# Mutating a nanobody against a Flavobacteriaceae lumazine-binding protein

The target was a lumazine-binding protein from Flavobacteriaceae, possibly a single domain of it, and the binder was a nanobody (VHH).

Target sequence: MKYTLLFFSMFISTLSISQESLSTANGKIIVGIFMNGYQAGDTLKMKSVMHPNMTMQRAYLSEEQENLLLYIKSSDLLNYAANAGKKLVWEEKLTDYIVNSDGNIAHIWVSYEYYKDGKFNHCGANSFTLVYTDESWKILNIIDSIRIGSCNKE

Starting nanobody: EVQLVESGGGLVQPGRSLTLSCAASGFISSKVIMGWYRQAPGKQRELVAAILNKYPDYADSVKGRFTISRDNAKNSIYLQMNSLRPEDTALYYCARARLRGSGGDAFYWGQGTQVTVSS

Backbone model:
């Protein structure tokens, strides 16, 4: 009975994950490397998990309450990281992850809180799209969104 | 199939240091995530540190105290653990990420090496 239950439990675990996929654990590590590089101004670290053609957008509400989209070139993001790292104390704390994947594509939804000089500044979410290419998972797109005053309500 | 063998665990006093080693039985590409997880009695297995190429990522609880490193020529990773605390007591597992496949667990695991921090 004991060995039969253990053996059956392990088989059930493996059968419940039947698709080729990026795991939640591995997705968190990839995002962590990207975000650690960003916070440290380490552009080589950021690039290690970026697709060469990575794109980024920011979705936000204008003062006129229009839903707008800002396009950010990855080169501008890298230059910003390289120049900002030592002058400001920003901390982005990643709070929750939702990872979905199928075959060669994956999506990671990450909730975050952003702190300036140790004080809460805002919260938001990042939407990461990843592709499996050249024997690794690479970030292909980031869409960022910012929420102020409504963090962690529900 | 590549096997992972941990070593370097033991009983140490608080404030002391240990170095854990993990040797793989065969080649592992630098593009493969490797790392250290730990499991204390009654707790879930948690990430300690991971490394992709030469770039590390750390759990908040160990930042500044622990350093992960990778020697691709030796198919090995290391965990330097400084300023050890009783709450670091756990079974430490070496992990190698699955990149793509039929599914299953996120990692291939070693057997684990026990670290006990106690006076």
């Amino acid at each position: 009975m004991k060995y039969t239950l253990l053996f059956f439990s392990m088989f059930i675990s493996t059968l419940s994950i039947s698709q080729e996929s990026l795991s939640t654990a591995n997705g968190k590590i990839i995002v962590g490397i990207f975000m650690n590089g960003y916070q440290a101004g380490d552009t080589l670290k950021m690039k290690s998990v970026m697709h060469p053609n990575m794109t980024m957008q920011r979705a936000y509400l204008s003062e006129e309450q229009e839903n707008l989209l800002l396009y950010i070139k990855s080169s501008d993001l890298l230059n910003y990281a390289a120049n900002a790292g030592k002058k400001l104390v920003w901390e982005e704390k990643l709070t929750d992850y939702i990872v979905n994947s199928d075959g060669n594509i994956a999506h990671i939804w990450v909730s975050y809180e952003y702190y300036k000089d140790g004080k809460f500044n805002h919260c938001g979410a990042n939407s990461f799209t990843l592709v499996y290419t050249d024997e690794s998972w690479k970030i292909l797109n980031i869409i960022d969104s910012i929420r102020i005053g409504s963090c962690n309500k529900e | 199939e590549v096997q992972l063998v941990e070593s370097g665990g033991g009983l140490v006093q608080p404030g002391r240091s240990l170095t854990l080693s993990c040797a793989a039985s065969g080649f592992i590409s630098s593009k493969v995530i490797m790392g250290w997880y730990r499991q204390a009695p009654g707790k879930q297995r948690e990430l300690v540190a991971a490394i992709l190429n030469k770039y590390p990522d750390y759990a908040d609880s160990v930042k500044g105290r622990f350093t992960i490193s990778r020697d691709n020529a030796k198919n090995s990773i290391y965990l330097q653990m400084n300023s050890l605390r009783p709450e670091d007591t756990a079974l430490y597992y070496c992990a190698r990420a699955r990149l793509r496949g039929s599914g299953g667990d996120a990692f291939y695991w070693g057997q684990g090496t026990q670290v006990t921090v106690s006076s």

The site was mostly helical, taking in parts of target Ala25 to Asn36 and Leu44 to Val49, along with loop and strand residues around Glu20 and Tyr132. Numbering is sequential along each chain and follows no antibody scheme.

Nothing here was measured at the bench: both the structures and the effects on binding are computational predictions. Each variant was built on and compared with the best design so far, called the template.

## Y55F, G103L and F107N

With Y55F, G103L and F107N, the modelled interface deteriorated sharply. In the template, CDR2 Tyr55 lay against target Leu44, Lys45 and Ser48, and CDR3 Phe107 against target Ala25, while binder Gly103 had no lasting contact. The variant could not be placed reliably. Losing the hydroxyl or the Phe107 ring may have mattered, but neither was tested alone.

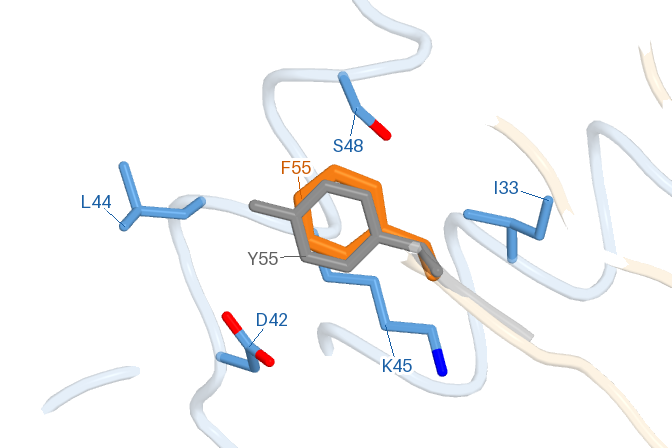
Y55F overlaid on the template's pose, with the old side chain gray, the new one orange and target residues, including Leu44, Lys45 and Ser48, blue. Here and below, any dashes link polar atoms that lie close in one sampled model; the text follows the consensus of the predictions, so the two can differ.

## N53I

The CDR2 mutation N53I made the modelled interface deteriorate. Binder Asn53 had only grazed target Ser48, and the isoleucine variant had no dependable binding orientation. So faint a contact did not explain the loss.

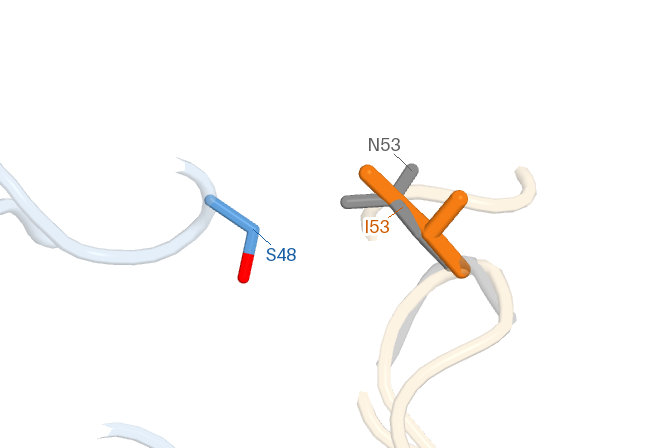
N53I superimposed on the template's pose, beside target Ser48.

## A97E, R100D and F107R

Combining A97E, R100D and F107R in CDR3 caused a large deterioration of the modelled interface. Binder Arg100 had formed a salt bridge with target Glu20 and leaned on Tyr132. Binder Ala97 had brushed target Asn26, and Phe107 had covered target Ala25. Aspartate might repel Glu20, but with three mutations and no trustworthy placement, that remained a guess.

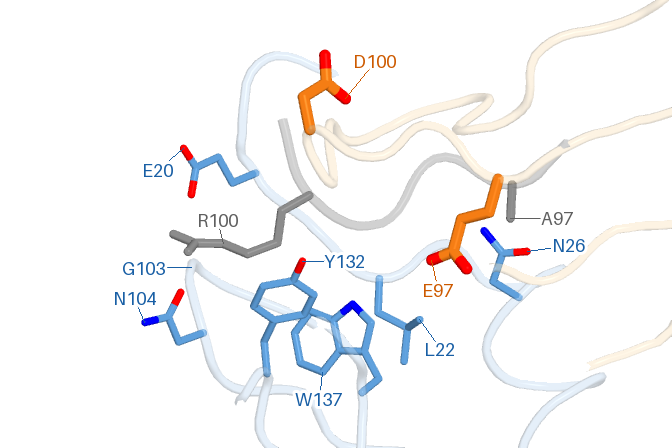
R100D and A97E overlaid on the template's pose, with target Glu20, Asn26 and Tyr132.

## A50I

When A50I was introduced, the modelled interface deteriorated severely. The methyl group of CDR2 Ala50 had rested against target Ile29, and no convincing complex emerged with isoleucine. Probably there was too little room for the larger side chain.

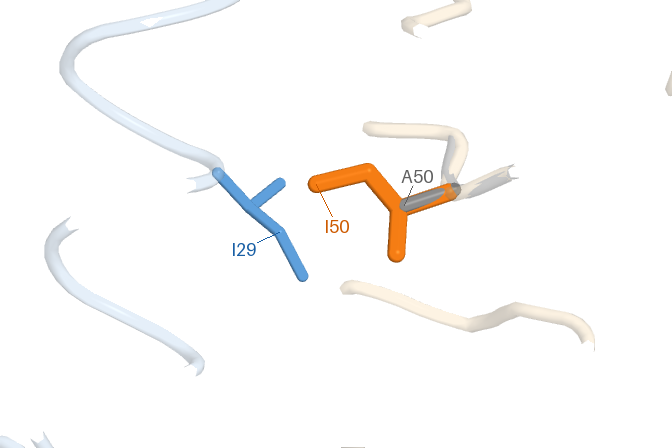
A50I laid over the template's pose, next to target Ile29.

## A50V

A50V also made the modelled interface deteriorate greatly, leaving the nanobody's position uncertain. Valine adds just two carbons to alanine, so the fit against target Ile29 appeared tight. Both replacements branch close to the backbone, so shape could have mattered as well as size.

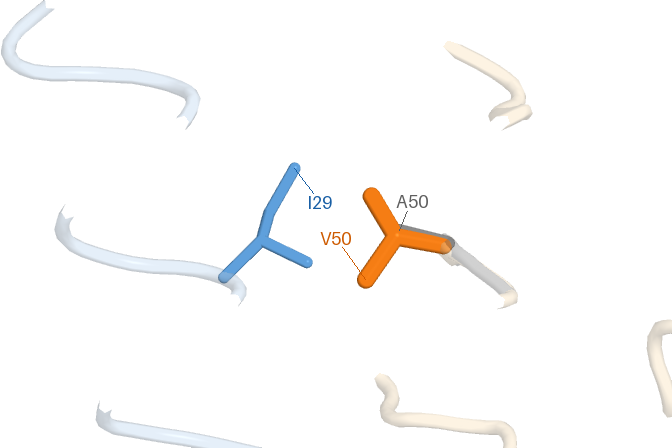
A50V laid over the template's pose, with target Ile29.

## D57Y

With D57Y in CDR2, the modelled interface improved. Binder Asp57 had sat against target Gly32, and tyrosine kept that contact while reaching target Asn36. Glycine leaves a shallow patch on a helix, which an uncharged ring plausibly covered better than a short carboxylate that prefers water. This variant became the template.

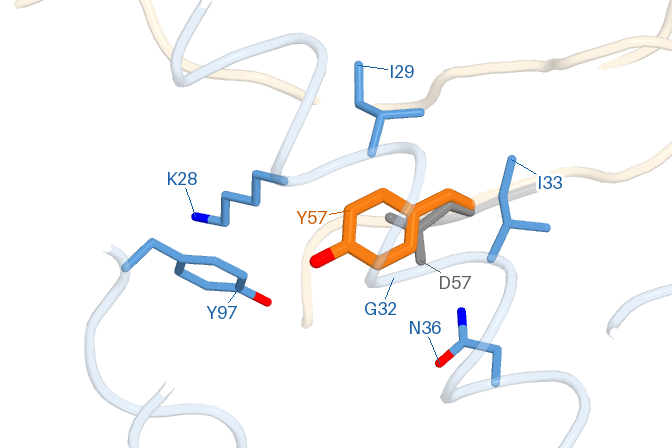
D57Y near target Ile29, Gly32 and Asn36.

## Y55Q, R98G and L99V

Together, Y55Q, R98G and L99V brought a steep deterioration of the modelled interface. Binder Tyr55 had covered target Leu44, Lys45 and Ser48, while in CDR3 Arg98 had skimmed target Asn26 and Leu99 had met target Tyr132. The new contacts could not be assigned with confidence. Lost aromatic packing and a floppier CDR3 were both possible causes.

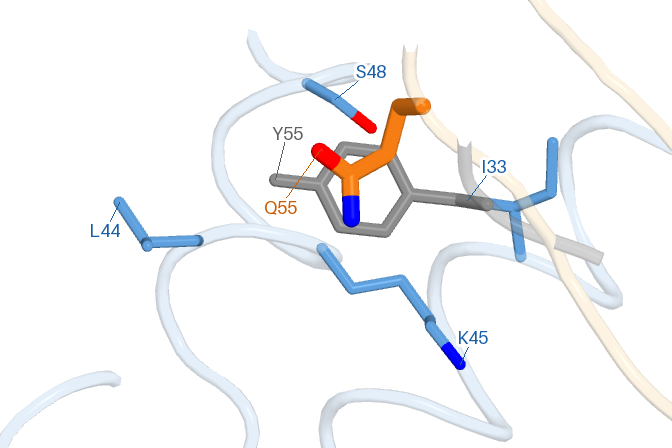
Y55Q with target Ile33, Leu44, Lys45 and Ser48.

## Y57H

Y57H left the modelled interface essentially unchanged. Histidine stayed on target Gly32 and contacted target Ile29 in place of Asn36, which suggested that reaching Asn36 was not essential. The template kept Tyr57.

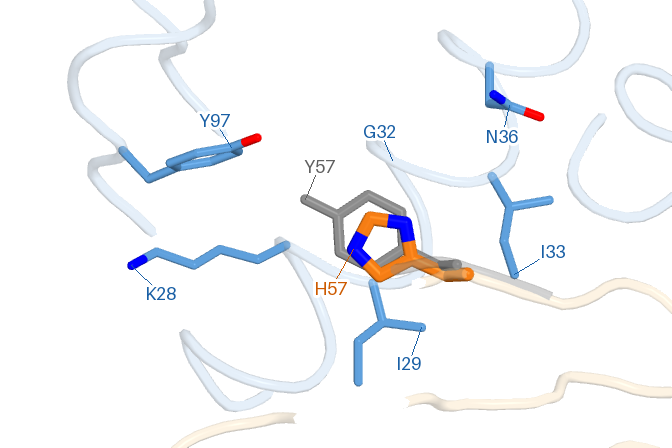
Y57H among target Ile29, Gly32 and Asn36.

## L52H

After L52H in CDR2, the modelled interface deteriorated. Histidine touched target Ile33, as leucine had, but a polar ring is probably a poorer partner for that aliphatic side chain.

Elsewhere, binder Leu99 gained packing against target Asn26 and a backbone hydrogen bond to Trp137, and binder Arg100 regained its salt bridge to target Glu20. The binder's own Ile33 lost contact with target Asn26. Added contacts were thus no guarantee of improvement.

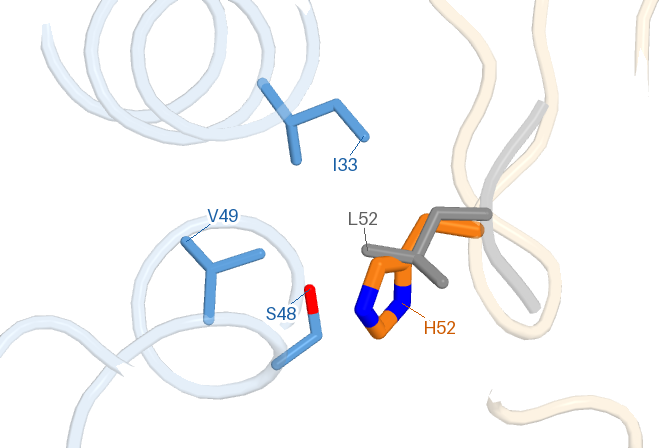
L52H with target Ile33, Ser48 and Val49.

## I33L, Y55A and G103N

The variant carrying I33L, Y55A and G103N showed a major deterioration of the modelled interface and had no well-defined placement. CDR1 Ile33 had nestled against target Asn26, Ile29 and Ile30, where leucine would present a different shape. Y55A removed the ring lying on target Leu44, Lys45 and Ser48, and binder Gly103 had no stable contact to lose. The effects could not be separated.

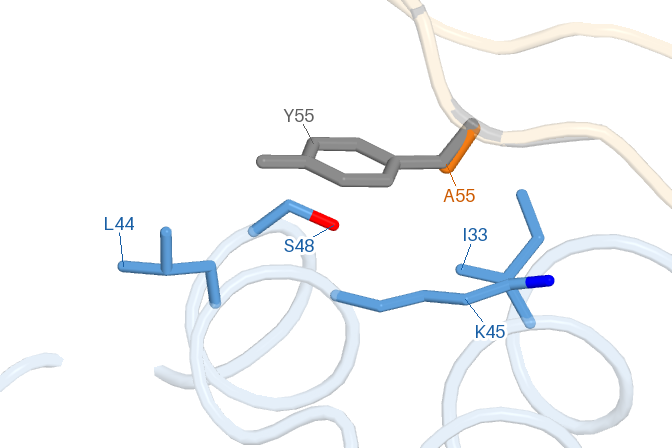
Y55A superimposed on the template's pose, with target Leu44, Lys45 and Ser48.

## V32I, Y57L and A106S

With V32I, Y57L and A106S, the modelled interface improved greatly. Binder Leu57 lay against target Ile29 and Gly32, where tyrosine had met Gly32 and Asn36. In CDR3, Ala106 had made a backbone hydrogen bond to target Asn26, whereas Ser106 bonded to target Ser23. CDR1 position 32 had no consistent target contact before or after.

Aliphatic packing, the new hydrogen bond or an indirect effect on CDR1 could each have helped. All three mutations went into the new template.

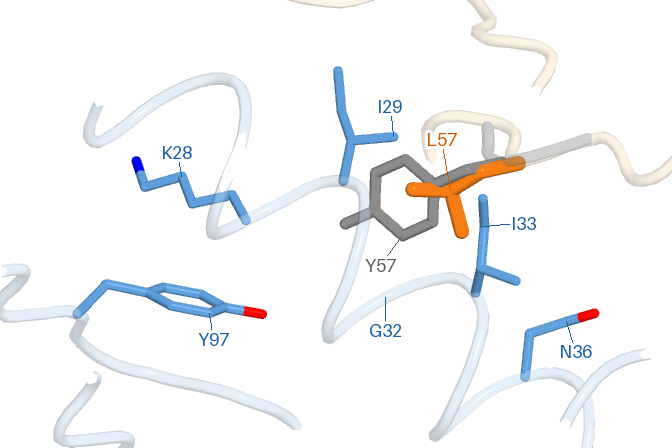
Y57L with target Ile29, Gly32 and Asn36.

## N53G, Y55F and L57D

N53G, Y55F and L57D made the modelled interface deteriorate heavily. Binder position 53 still made no lasting contact, and Phe55 kept the tyrosine's partners. Binder Asp57 stayed on target Gly32 and hydrogen-bonded to Asn36 but gave up Ile29. A penalty for charge here would fit the D57Y result, although the other mutations may have contributed.

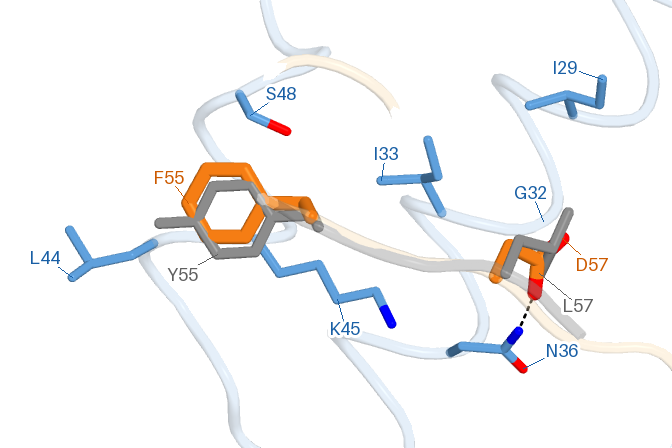
Y55F and L57D with target Ile29, Gly32, Asn36, Leu44 and Lys45.

## L52K, L57I and G101T

On adding L52K, L57I and G101T, the modelled interface deteriorated sharply. Binder Lys52 kept the contact with target Ile33 and added a hydrogen bond to Ser136. Binder Ile57 touched target Ile33 as well as Ile29 and Gly32. CDR3 Gly101 had only brushed target Gln19 to Ser21, whereas Thr101 hydrogen-bonded to the backbone of Glu20 and Ser21. These contacts did not account for the outcome.

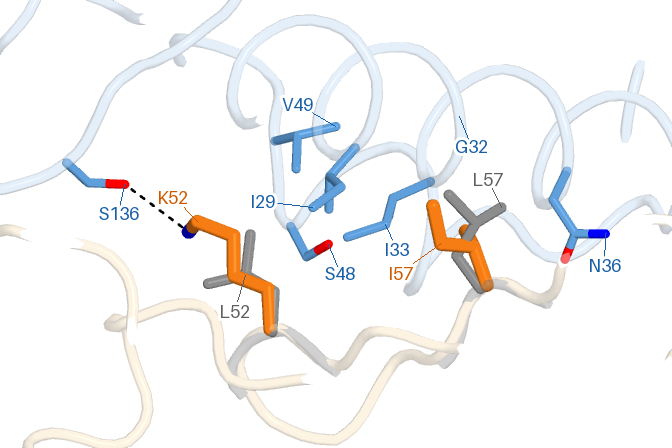
L57I and L52K with target Ile29, Gly32, Ile33 and Ser136.

## S106H

S106H led the modelled interface to deteriorate. Serine had hydrogen-bonded to target Ser23, while histidine pressed against target Ser21 and Ser23 and bonded to the latter's backbone. A small hydroxyl may simply have suited this polar loop better than a bulky ring.

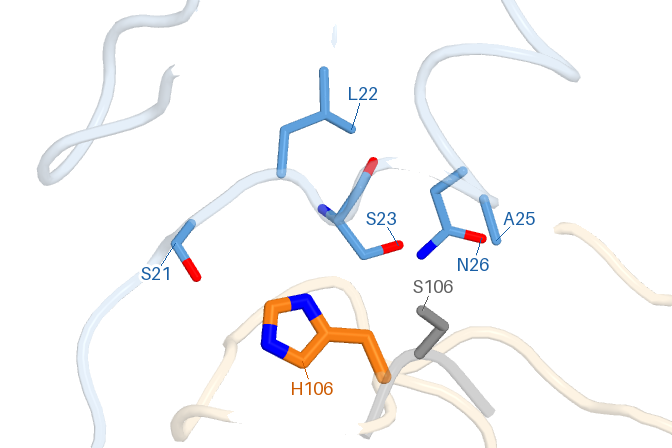
S106H beside target Ser21, Ser23 and Asn26.

## L52K

With L52K alone, the modelled interface deteriorated. Lysine left leucine's partner, target Ile33, for target Val49 and a hydrogen bond to Ser136. As with histidine, a polar side chain seemed a poor substitute at a hydrophobic contact. The loss was smaller than with L57I and G101T present, suggesting that one or both had added to it.

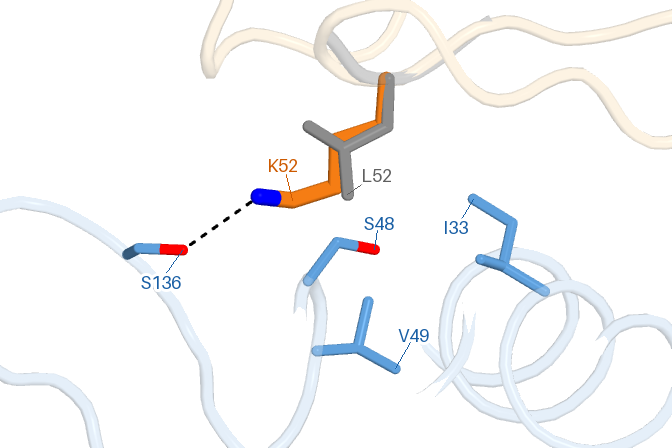
L52K with target Ile33, Val49 and Ser136.

## K31V, L52V and Y55S

K31V, L52V and Y55S produced a large deterioration of the modelled interface, and no reliable complex was predicted. CDR1 Lys31 had hydrogen-bonded to the backbone of target Asp134, which a valine side chain cannot do. The other mutations shortened the side chains covering target Ile33 and the Leu44, Lys45 and Ser48 patch. Any of them could have been responsible.

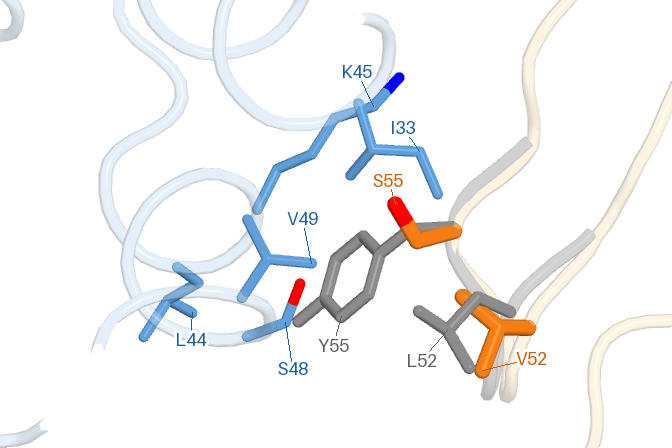
Y55S and L52V overlaid on the template's pose, with target Ile33, Leu44, Lys45 and Ser48.

## The best design: V32I, D57L and A106S

The best design carried V32I, D57L (by way of tyrosine) and A106S. Its modelled interface was greatly improved over the start and was predicted with moderate confidence.

Final nanobody: EVQLVESGGGLVQPGRSLTLSCAASGFISSKIIMGWYRQAPGKQRELVAAILNKYPLYADSVKGRFTISRDNAKNSIYLQMNSLRPEDTALYYCARARLRGSGGDSFYWGQGTQVTVSS

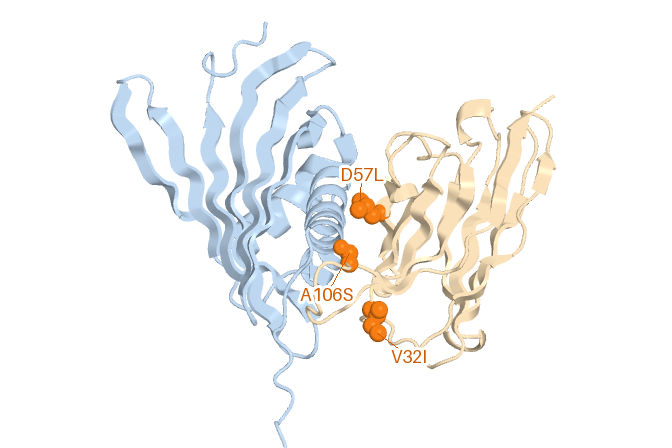
The whole final complex, with the target pale blue, the binder pale orange and the side chains changed by V32I, D57L and A106S as orange spheres.

## What this target wants from a binder

The predictions favored close, largely nonpolar coverage of the target helices. Binder Ile33, Ala50 and Leu57 gathered around target Ile29, with Leu57 also covering Gly32. Binder Leu52 met target Ile33, Phe107 met target Ala25, and Tyr55 spanned target Leu44, Lys45 and Ser48. Hydrogen bonds joined binder Lys31, the Pro56 backbone and Ser106 to target Asp134, Lys45 and Ser23 respectively, while binder Arg100 rested against target Glu20.

Single mutations gave the clearest predicted preferences in the binder: a tiny side chain at 50, hydrophobic leucine at 52, asparagine over isoleucine at 53, an uncharged packing residue over aspartate at 57, and small, polar serine over histidine at 106. Ile32, Leu57 and Ser106 were shown to beat their predecessors only as a set.

The predictions argued against branched bulk at 50 and polar or charged residues at 52, even when new hydrogen bonds appeared. They also favored keeping Tyr55, Arg100 and Phe107, though less certainly, because these were only replaced alongside other mutations.